The target is a bacterial coenzyme Q-binding protein COQ10 START domain-containing protein.

Target sequence: MRSIERSAIVPYSAVAMYELVADIERYPDFLPWCEAACIVSRLDDKVIAGLTIGLGALRTTFTTSNKLAGPQAMIMSLVDGPFRFLEGRWRFDALGNSGCKVLLDMEFEFSSTAQDLLFGRAYELACNDLIGAFTLRARTLYDDRQPY

Starting minibinder sequence: SKSKAERILERFAEDFEKKVDSPDDEIKALASDYLDQLLSVIENGEGSRPEAVSVLAVFLFFMLAFFSARQ

In silico complex, binder last:
Amino acid sequence: MRSIERSAIVPYSAVAMYELVADIERYPDFLPWCEAACIVSRLDDKVIAGLTIGLGALRTTFTTSNKLAGPQAMIMSLVDGPFRFLEGRWRFDALGNSGCKVLLDMEFEFSSTAQDLLFGRAYELACNDLIGAFTLRARTLYDDRQPY
Amino acid sequence: SKSKAERILERFAEDFEKKVDSPDDEIKALASDYLDQLLSVIENGEGSRPEAVSVLAVFLFFMLAFFSARQ
Repeated sequence: MRSIERSAIVPYSAVAMYELVADIERYPDFLPWCEAACIVSRLDDKVIAGLTIGLGALRTTFTTSNKLAGPQAMIMSLVDGPFRFLEGRWRFDALGNSGCKVLLDMEFEFSSTAQDLLFGRAYELACNDLIGAFTLRARTLYDDRQPY
Repeated sequence: SKSKAERILERFAEDFEKKVDSPDDEIKALASDYLDQLLSVIENGEGSRPEAVSVLAVFLFFMLAFFSARQ
């Protein structure tokens, strides 16, 4: 089992950051690895989503279960997939009126030792950079100084 | 315009399609070779890091899905 913990302090509210992370259908707009996203179902605080991970000719689709506890938290888990277990826990801790500490805890286990030996460190590297993709998106959406 | 990481992924896709029916150890060797190339791009700071890491993620998810389906 591998575990990654990352955090970032951003000048955007916890509500704003939660809404950005929880808006799964917008992921293809800013995550280059995400080719498509759709909502399969919504019931109470649970959202089932399909994500197509791909670039060019390579693609694969996964189904996620997303437990929403806005604006404080969101938990994304694979329903079925190539991991024995994969879960991402987002937390959004308010810092005053206009700031937020964003935390991401990732836990995953590969289905075999061979997969872990081959891919394990590279997955950790990719997971470590995930929080940065969302903080960059926040600047694009919320920062008055961005020309885009 | 295509980054170096994206061009590596395109070449991987071409080579992978030719070897999809090969024994698992040949496919693992191919995957290991291209993984090293993608990691080198990131380690050497060649191009945009967010883009290179995104290409790495696509590669990893694709290969993991492929090996899991063959079990």

All structures here are computed, and the effect of each swap is inferred from a model's assessment of the interface rather than measured.

What happens with R49S + S68A, at opposite ends of the binder's third helix?

Prediction: Computed binding goes down sharply. In the starting design, R49 forms a salt bridge with target D129, while S68 rests against target P82 and hydrogen-bonds to its backbone. Serine lacks the charge and alanine the hydroxyl for those bonds, and the model cannot place the variant reliably. Either swap could be responsible. The starting sequence remains the working design, on which the next variant is built.

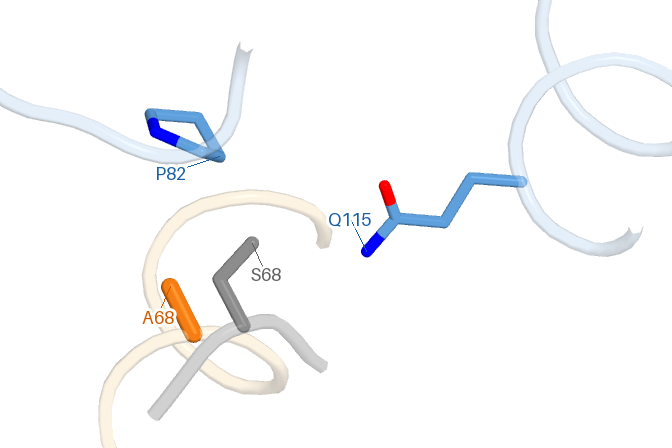
S68A near target P82 and Q115, with the old side chain in gray, the new one in orange and target residues in blue. The close-ups each come from a single predicted structure, whose polar contacts are dashed; only those that persist from model to model count as bonds in the text.

How does E6R, in the first helix, affect the binder?

Prediction: The variant is far less likely to bind, by the model, and is set aside. E6 only grazes target L55, yet with arginine there is no dependable bound arrangement. The swap reverses a charge, but so slight a contact does not explain the loss.

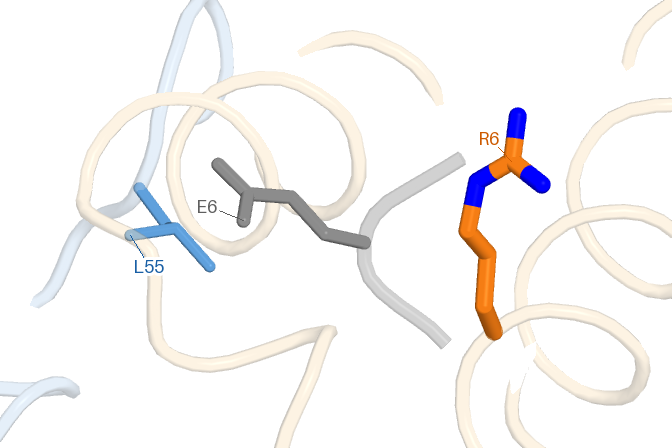
E6R beside target L55, with the variant overlaid on the earlier design's pose.

What comes of V55Y + M63L in the third helix?

Prediction: The pair is predicted to be very damaging. Binder V55 lightly brushes target L55, and M63 lies against target F119. Tyrosine may be too bulky, or branched leucine may fit less well than flexible methionine, but the variant's placement is too uncertain to tell. The working design is unchanged.

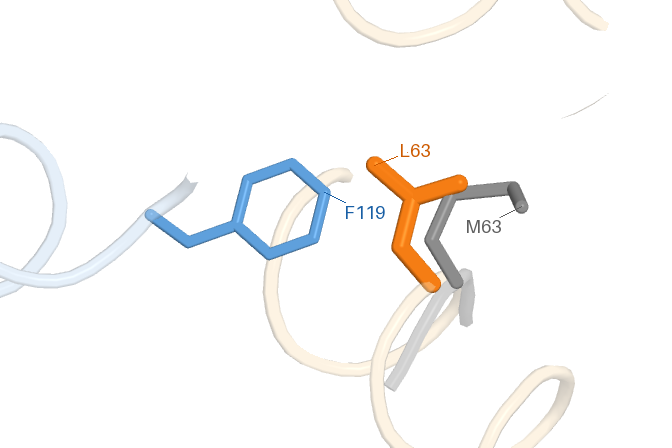
M63L next to target F119.

What if the second and third helices take aromatic residues, with I42Y + L56W?

Prediction: Computed binding falls steeply, and neither swap is kept. I42 originally meets target L125, while L56 sits just within reach of target A122 and L125. The model finds no convincing complex for the variant. Possibly there is too little room for one or both rings against this target helix.

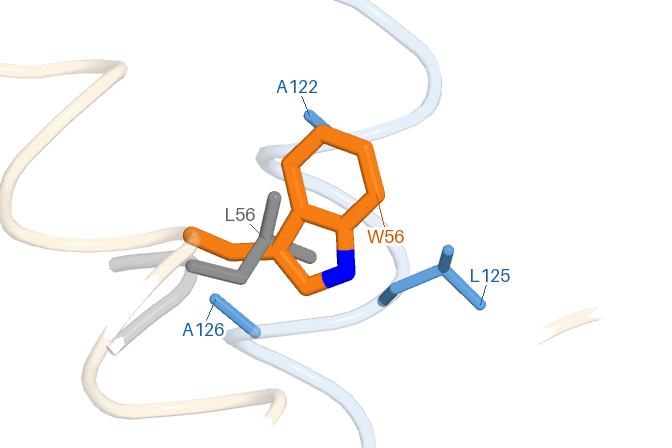
L56W facing target A122, L125 and A126.

How does the binder fare with V53M + F67L, both in the third helix?

Prediction: This variant is more likely to bind, by the model. M53 keeps valine's contacts with target A126 and D129 and also reaches L125, as a longer, flexible side chain might. L67 covers target F119, as phenylalanine did. Elsewhere, binder K28 gains contact with target L118, and binder L9 loses target L55. The gain cannot be assigned to either swap alone, and both enter the working design.

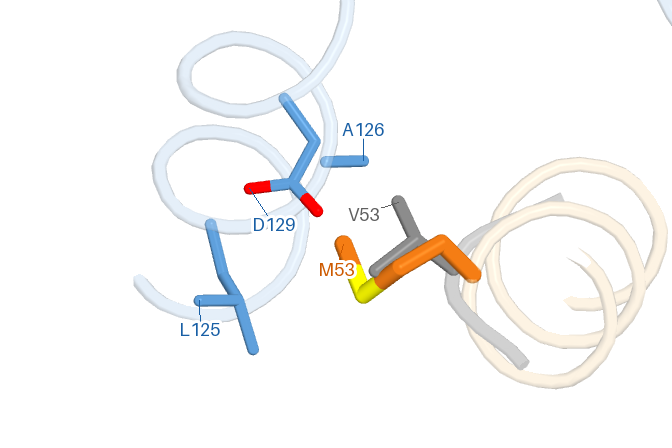
V53M among target L125, A126 and D129.

What does S54A + L64Y do on the same helix?

Prediction: Computed binding drops a long way. A54 still touches target P32 and W33, as serine did. L64 sits among target P82, F83, F110, Q115, F119 and Y123. Tyrosine adds hydrogen bonds to the backbone of target P82 and S111 but gives up F119 and Y123, and binder S68 loses a hydrogen bond to target Q115. The new polar bonds may be a poor exchange for nonpolar contact in this aromatic pocket, though S54A could also contribute. Both swaps are discarded.

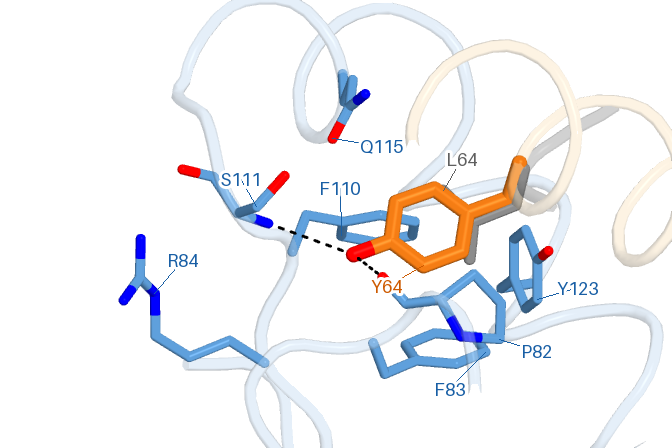
L64Y with target residues including P82, F83, F110, S111 and Y123.

What is the effect of replacing a pair of third-helix leucines with L60R + L64V?

Prediction: The change is predicted to be severely damaging and is not adopted. L60 nestles against target F119, A122 and Y123, next to the pocket that L64 occupies. No trustworthy pose emerges for the variant. Arginine would bring a charge onto a largely nonpolar surface, and valine might leave the pocket underfilled.

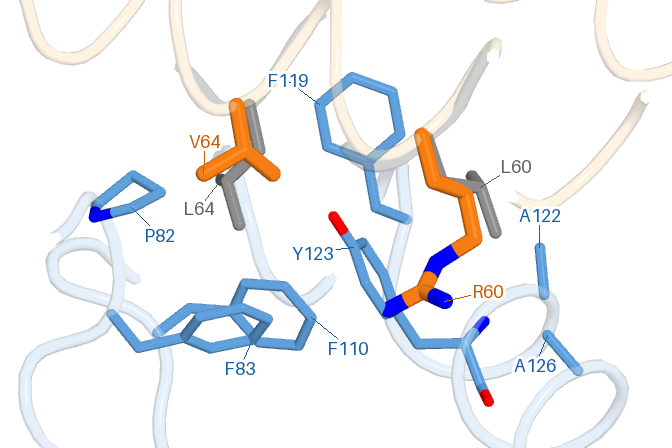
L60R + L64V overlaid on the earlier design's pose, near target F83, F110, F119, A122 and Y123.

And A57F + F62Y, in the middle of the third helix?

Prediction: Computed binding goes up. Where A57 reached only target W33, F57 also meets I53, suggesting that the ring fills spare hydrophobic space. Binder Y62 keeps the old phenylalanine's contact with target L58 and adds R59. Binder L9 regains target L55, and binder L56 settles against target A126. Both swaps are carried forward, with their separate contributions unknown.

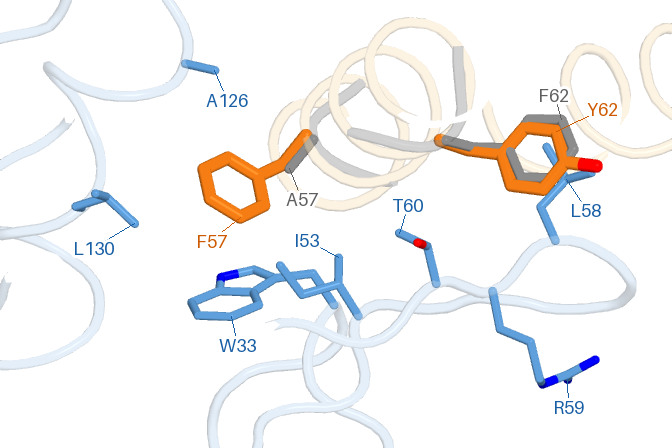
A57F + F62Y with target residues including W33, I53, L58 and R59.

What follows from K28L in the second helix?

Prediction: The swap is predicted to be tolerated, with no clear gain. Leucine lies against target L118 just as lysine did, perhaps because lysine's hydrocarbon stem already provides the needed surface. Binder L56 loses target A126, and S68 loses its hydrogen bonds to target P82 and Q115, at no evident cost. The working design keeps K28.

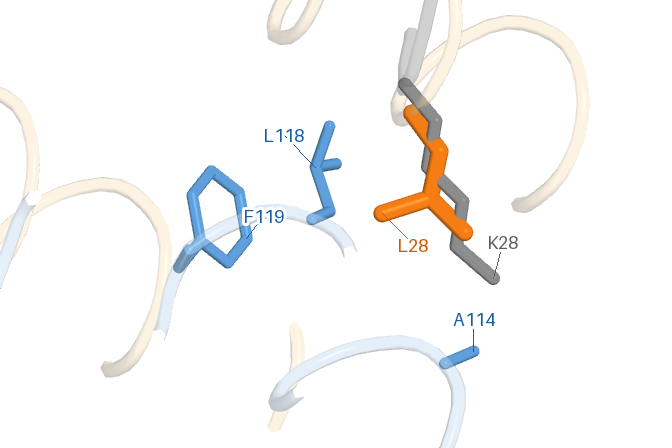
K28L near target A114, L118 and F119.

How about E14R + P50Q, in the first and third helices?

Prediction: Computed binding stays about level. Position 14 has no consistent contact with the target, whichever charge it carries. P50 has none either, and glutamine there only skims target L136. Binder S68 loses its hydrogen bond to the target P82 backbone. Both swapped positions seem peripheral to the interface, and the working design stays as it is.

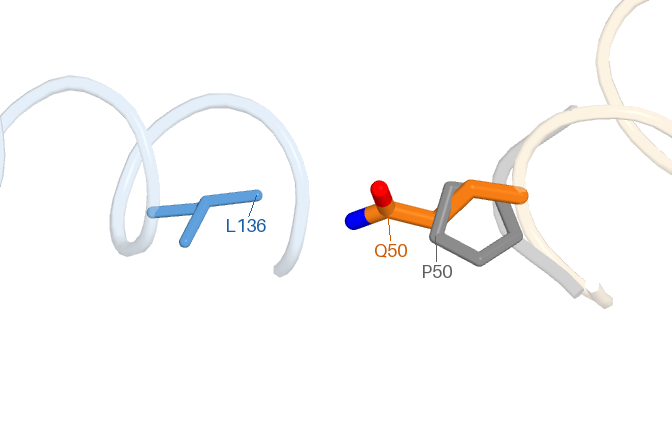
P50Q beside target L136.

What happens when a third-helix leucine becomes its isomer, in L64I?

Prediction: The swap is predicted to be advantageous. Isoleucine retains target P82, F83, F110 and F119, while leucine's packing against target Q115 gives way to a hydrogen bond from the binder's backbone. Binder F57 now reaches target Y123, and S68 gains a hydrogen bond to target S111. Since the side chain stays nonpolar and the same size, branching closer to the backbone may let the helix seat more comfortably. I64 joins the working design.

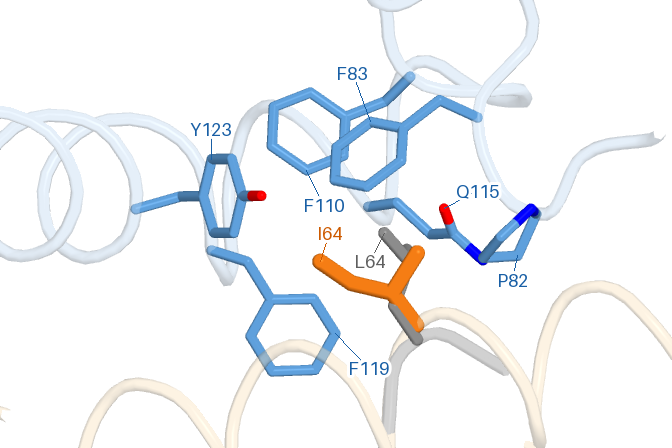
L64I surrounded by target P82, F83, F110, Q115, F119 and Y123.

What does one more carbon do in V58L, midway along the third helix?

Prediction: By the model, the variant is much less likely to bind. V58 fits against target W33, I53, G54 and L55, and leucine keeps all but W33. Its binder neighbours lose contacts too: S54 with target W33, V55 with target L55, and F57 with target I53. The longer side chain appears to push this stretch of helix away from a close-fitting surface. V58 stays.

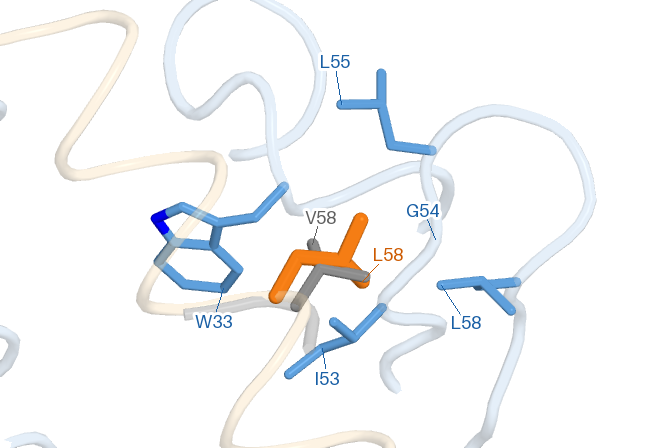
V58L near target W33, I53, G54, L55 and L58.

What about S68A by itself, near the end of the third helix?

Prediction: Computed binding is essentially unchanged. Alanine still touches target P82 but cannot make serine's hydrogen bonds to the P82 backbone, S111 and Q115. Those bonds seem to add little, perhaps because water can replace them. This points to R49S as the likelier cause of the loss in R49S + S68A, although the surrounding sequence has since changed. The working design retains S68.

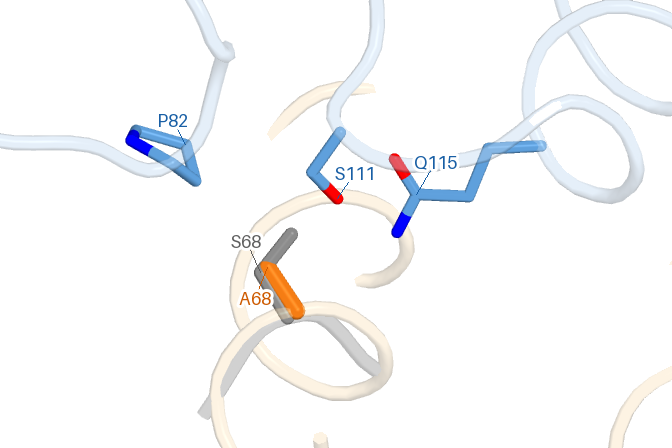
S68A beside target P82, S111 and Q115.

How does the third helix respond to L60V?

Prediction: Computed binding goes down, so L60 is retained. Valine holds on to target F119 and Y123 but no longer reaches A122. Binder A13 loses target L58, M53 loses target A126, and I64 trades its backbone hydrogen bond to target Q115 for simple packing. New contacts from binder L35 to target L118 and from binder L56 to target A122 apparently do not make up for leucine's reach.

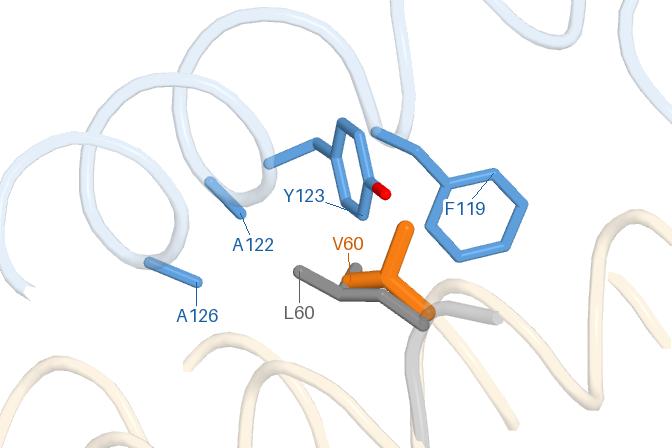
L60V facing target F119, A122, Y123 and A126.

What is the result of F61W at the neighbouring position?

Prediction: The model finds this variant more likely to bind. F61 lies among target I53, T60, F62, P82, F83 and Y123. Tryptophan gives up T60, keeps the rest and extends to target L78 and L86. It also hydrogen-bonds to target Y123, and binder F57 picks up target L130. The pocket seems deep enough for the larger ring, whose NH offers a bond that phenylalanine's side chain cannot. W61 is carried forward.

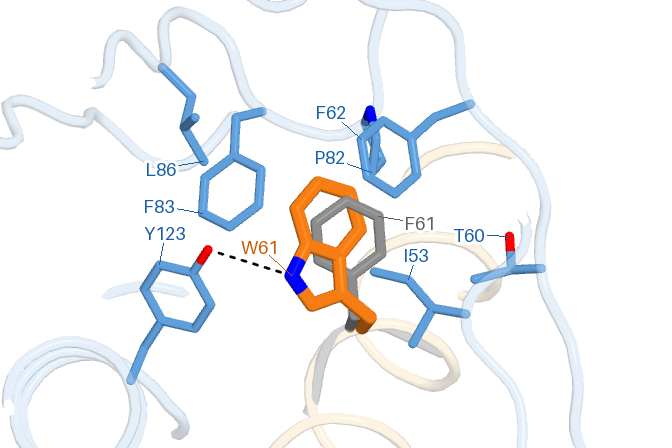
F61W among target I53, T60, F62, P82, F83, L86 and Y123.

What do Y62T + I64K do together in the third helix?

Prediction: They are predicted to be highly damaging, and neither is taken up. Y62 lies along target L58 and R59, and I64 against target P82, F83, F110 and F119. The model cannot settle on a complex for the variant. Burying lysine's charge among phenylalanines is probably costly, and threonine offers much less surface than tyrosine.

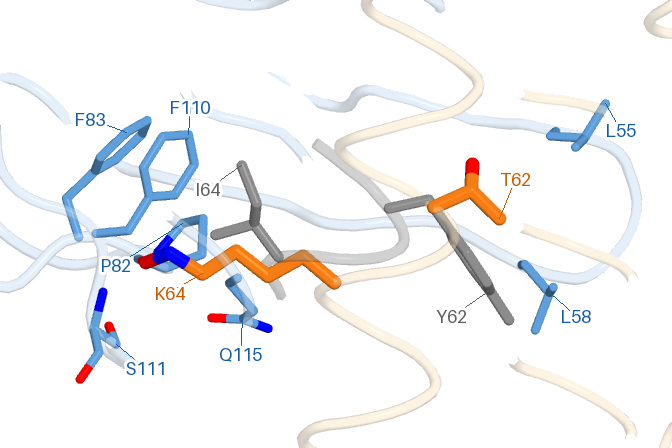
Y62T + I64K with target residues including L58, P82, F83 and F110.

And if the same helix carries S54F + I64S?

Prediction: Computed binding goes down heavily. F54 keeps target P32 and W33 and adds A133. S64 still touches target P82 and hydrogen-bonds to Y123, but leaves F83, F110 and F119. Binder F57 loses target Y123 and L130, and W61's side-chain bond to Y123 is replaced by bonds from the backbone of binder L60 and W61. Emptying the aromatic pocket is a plausible cause, though the bulk of F54 may matter too. The variant is dropped.

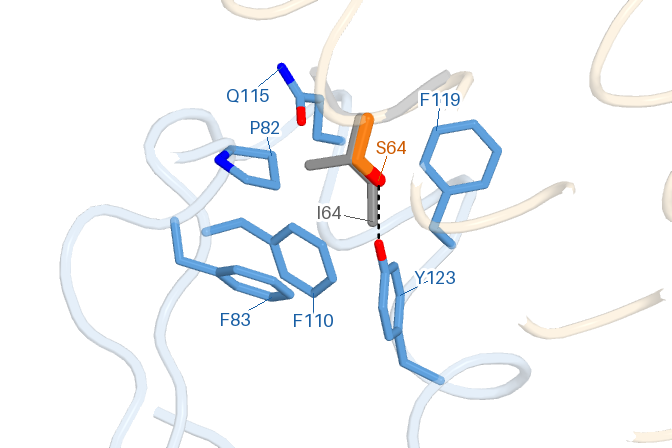
I64S near target P82, F83, F110, Q115, F119 and Y123.

Where does L56W + Y62M, also in the third helix, leave the binder?

Prediction: It is far less likely to bind, by the model, and the working design stands. L56 touches target A126, and Y62 meets target L58 and R59, but the variant gives no reliable structure to compare. L56W also appeared in I42Y + L56W, so crowding against the target helix is a reasonable suspicion, though the swap is never tested alone.

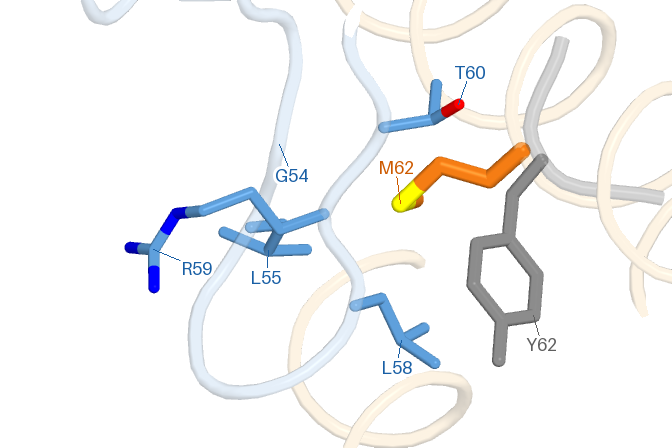
Y62M beside target G54, L55, L58, R59 and T60.

Which design comes out best overall?

It carries V53M + A57F + F61W + F62Y + L64I + F67L. By the model, it is far more likely to bind than the starting design, and its interface is predicted with confidence.

Final sequence: SKSKAERILERFAEDFEKKVDSPDDEIKALASDYLDQLLSVIENGEGSRPEAMSVLFVFLWYMIAFLSARQ

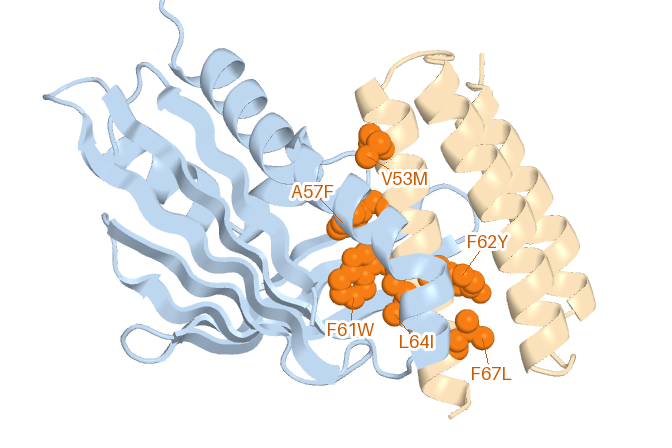
The whole final complex, with the target in pale blue, the binder in pale orange and side chains that differ from the start as orange spheres.

What does this target want from a binder?

The predictions favor a largely hydrophobic third helix with each side chain sized to its site. The clearest evidence comes from single swaps: tryptophan at 61 for the pocket lined by target I53, L78, F83, L86 and Y123; isoleucine at 64 against target F83, F110 and F119; leucine at 60 to reach target A122; and compact valine at 58 beside target W33 and G54.

Paired swaps support M53 with L67 along the target's helical surface, and F57 with Y62 near target W33, I53, L58 and R59. The salt bridge from R49 to target D129 is probably worth keeping. Binder positions 14, 28, 50 and 68 tolerate the swaps tried there.

The predictions argue against lengthening position 58, shortening 60, and E6R, whose effect is unexplained. Less certainly, because the swaps came in pairs, they also disfavor charge at 60, polar or charged side chains at 64, nonaromatic replacements at 62, and large rings at binder positions 42, 54, 55 and 56. Added hydrogen bonds do not appear to compensate for lost hydrophobic fit.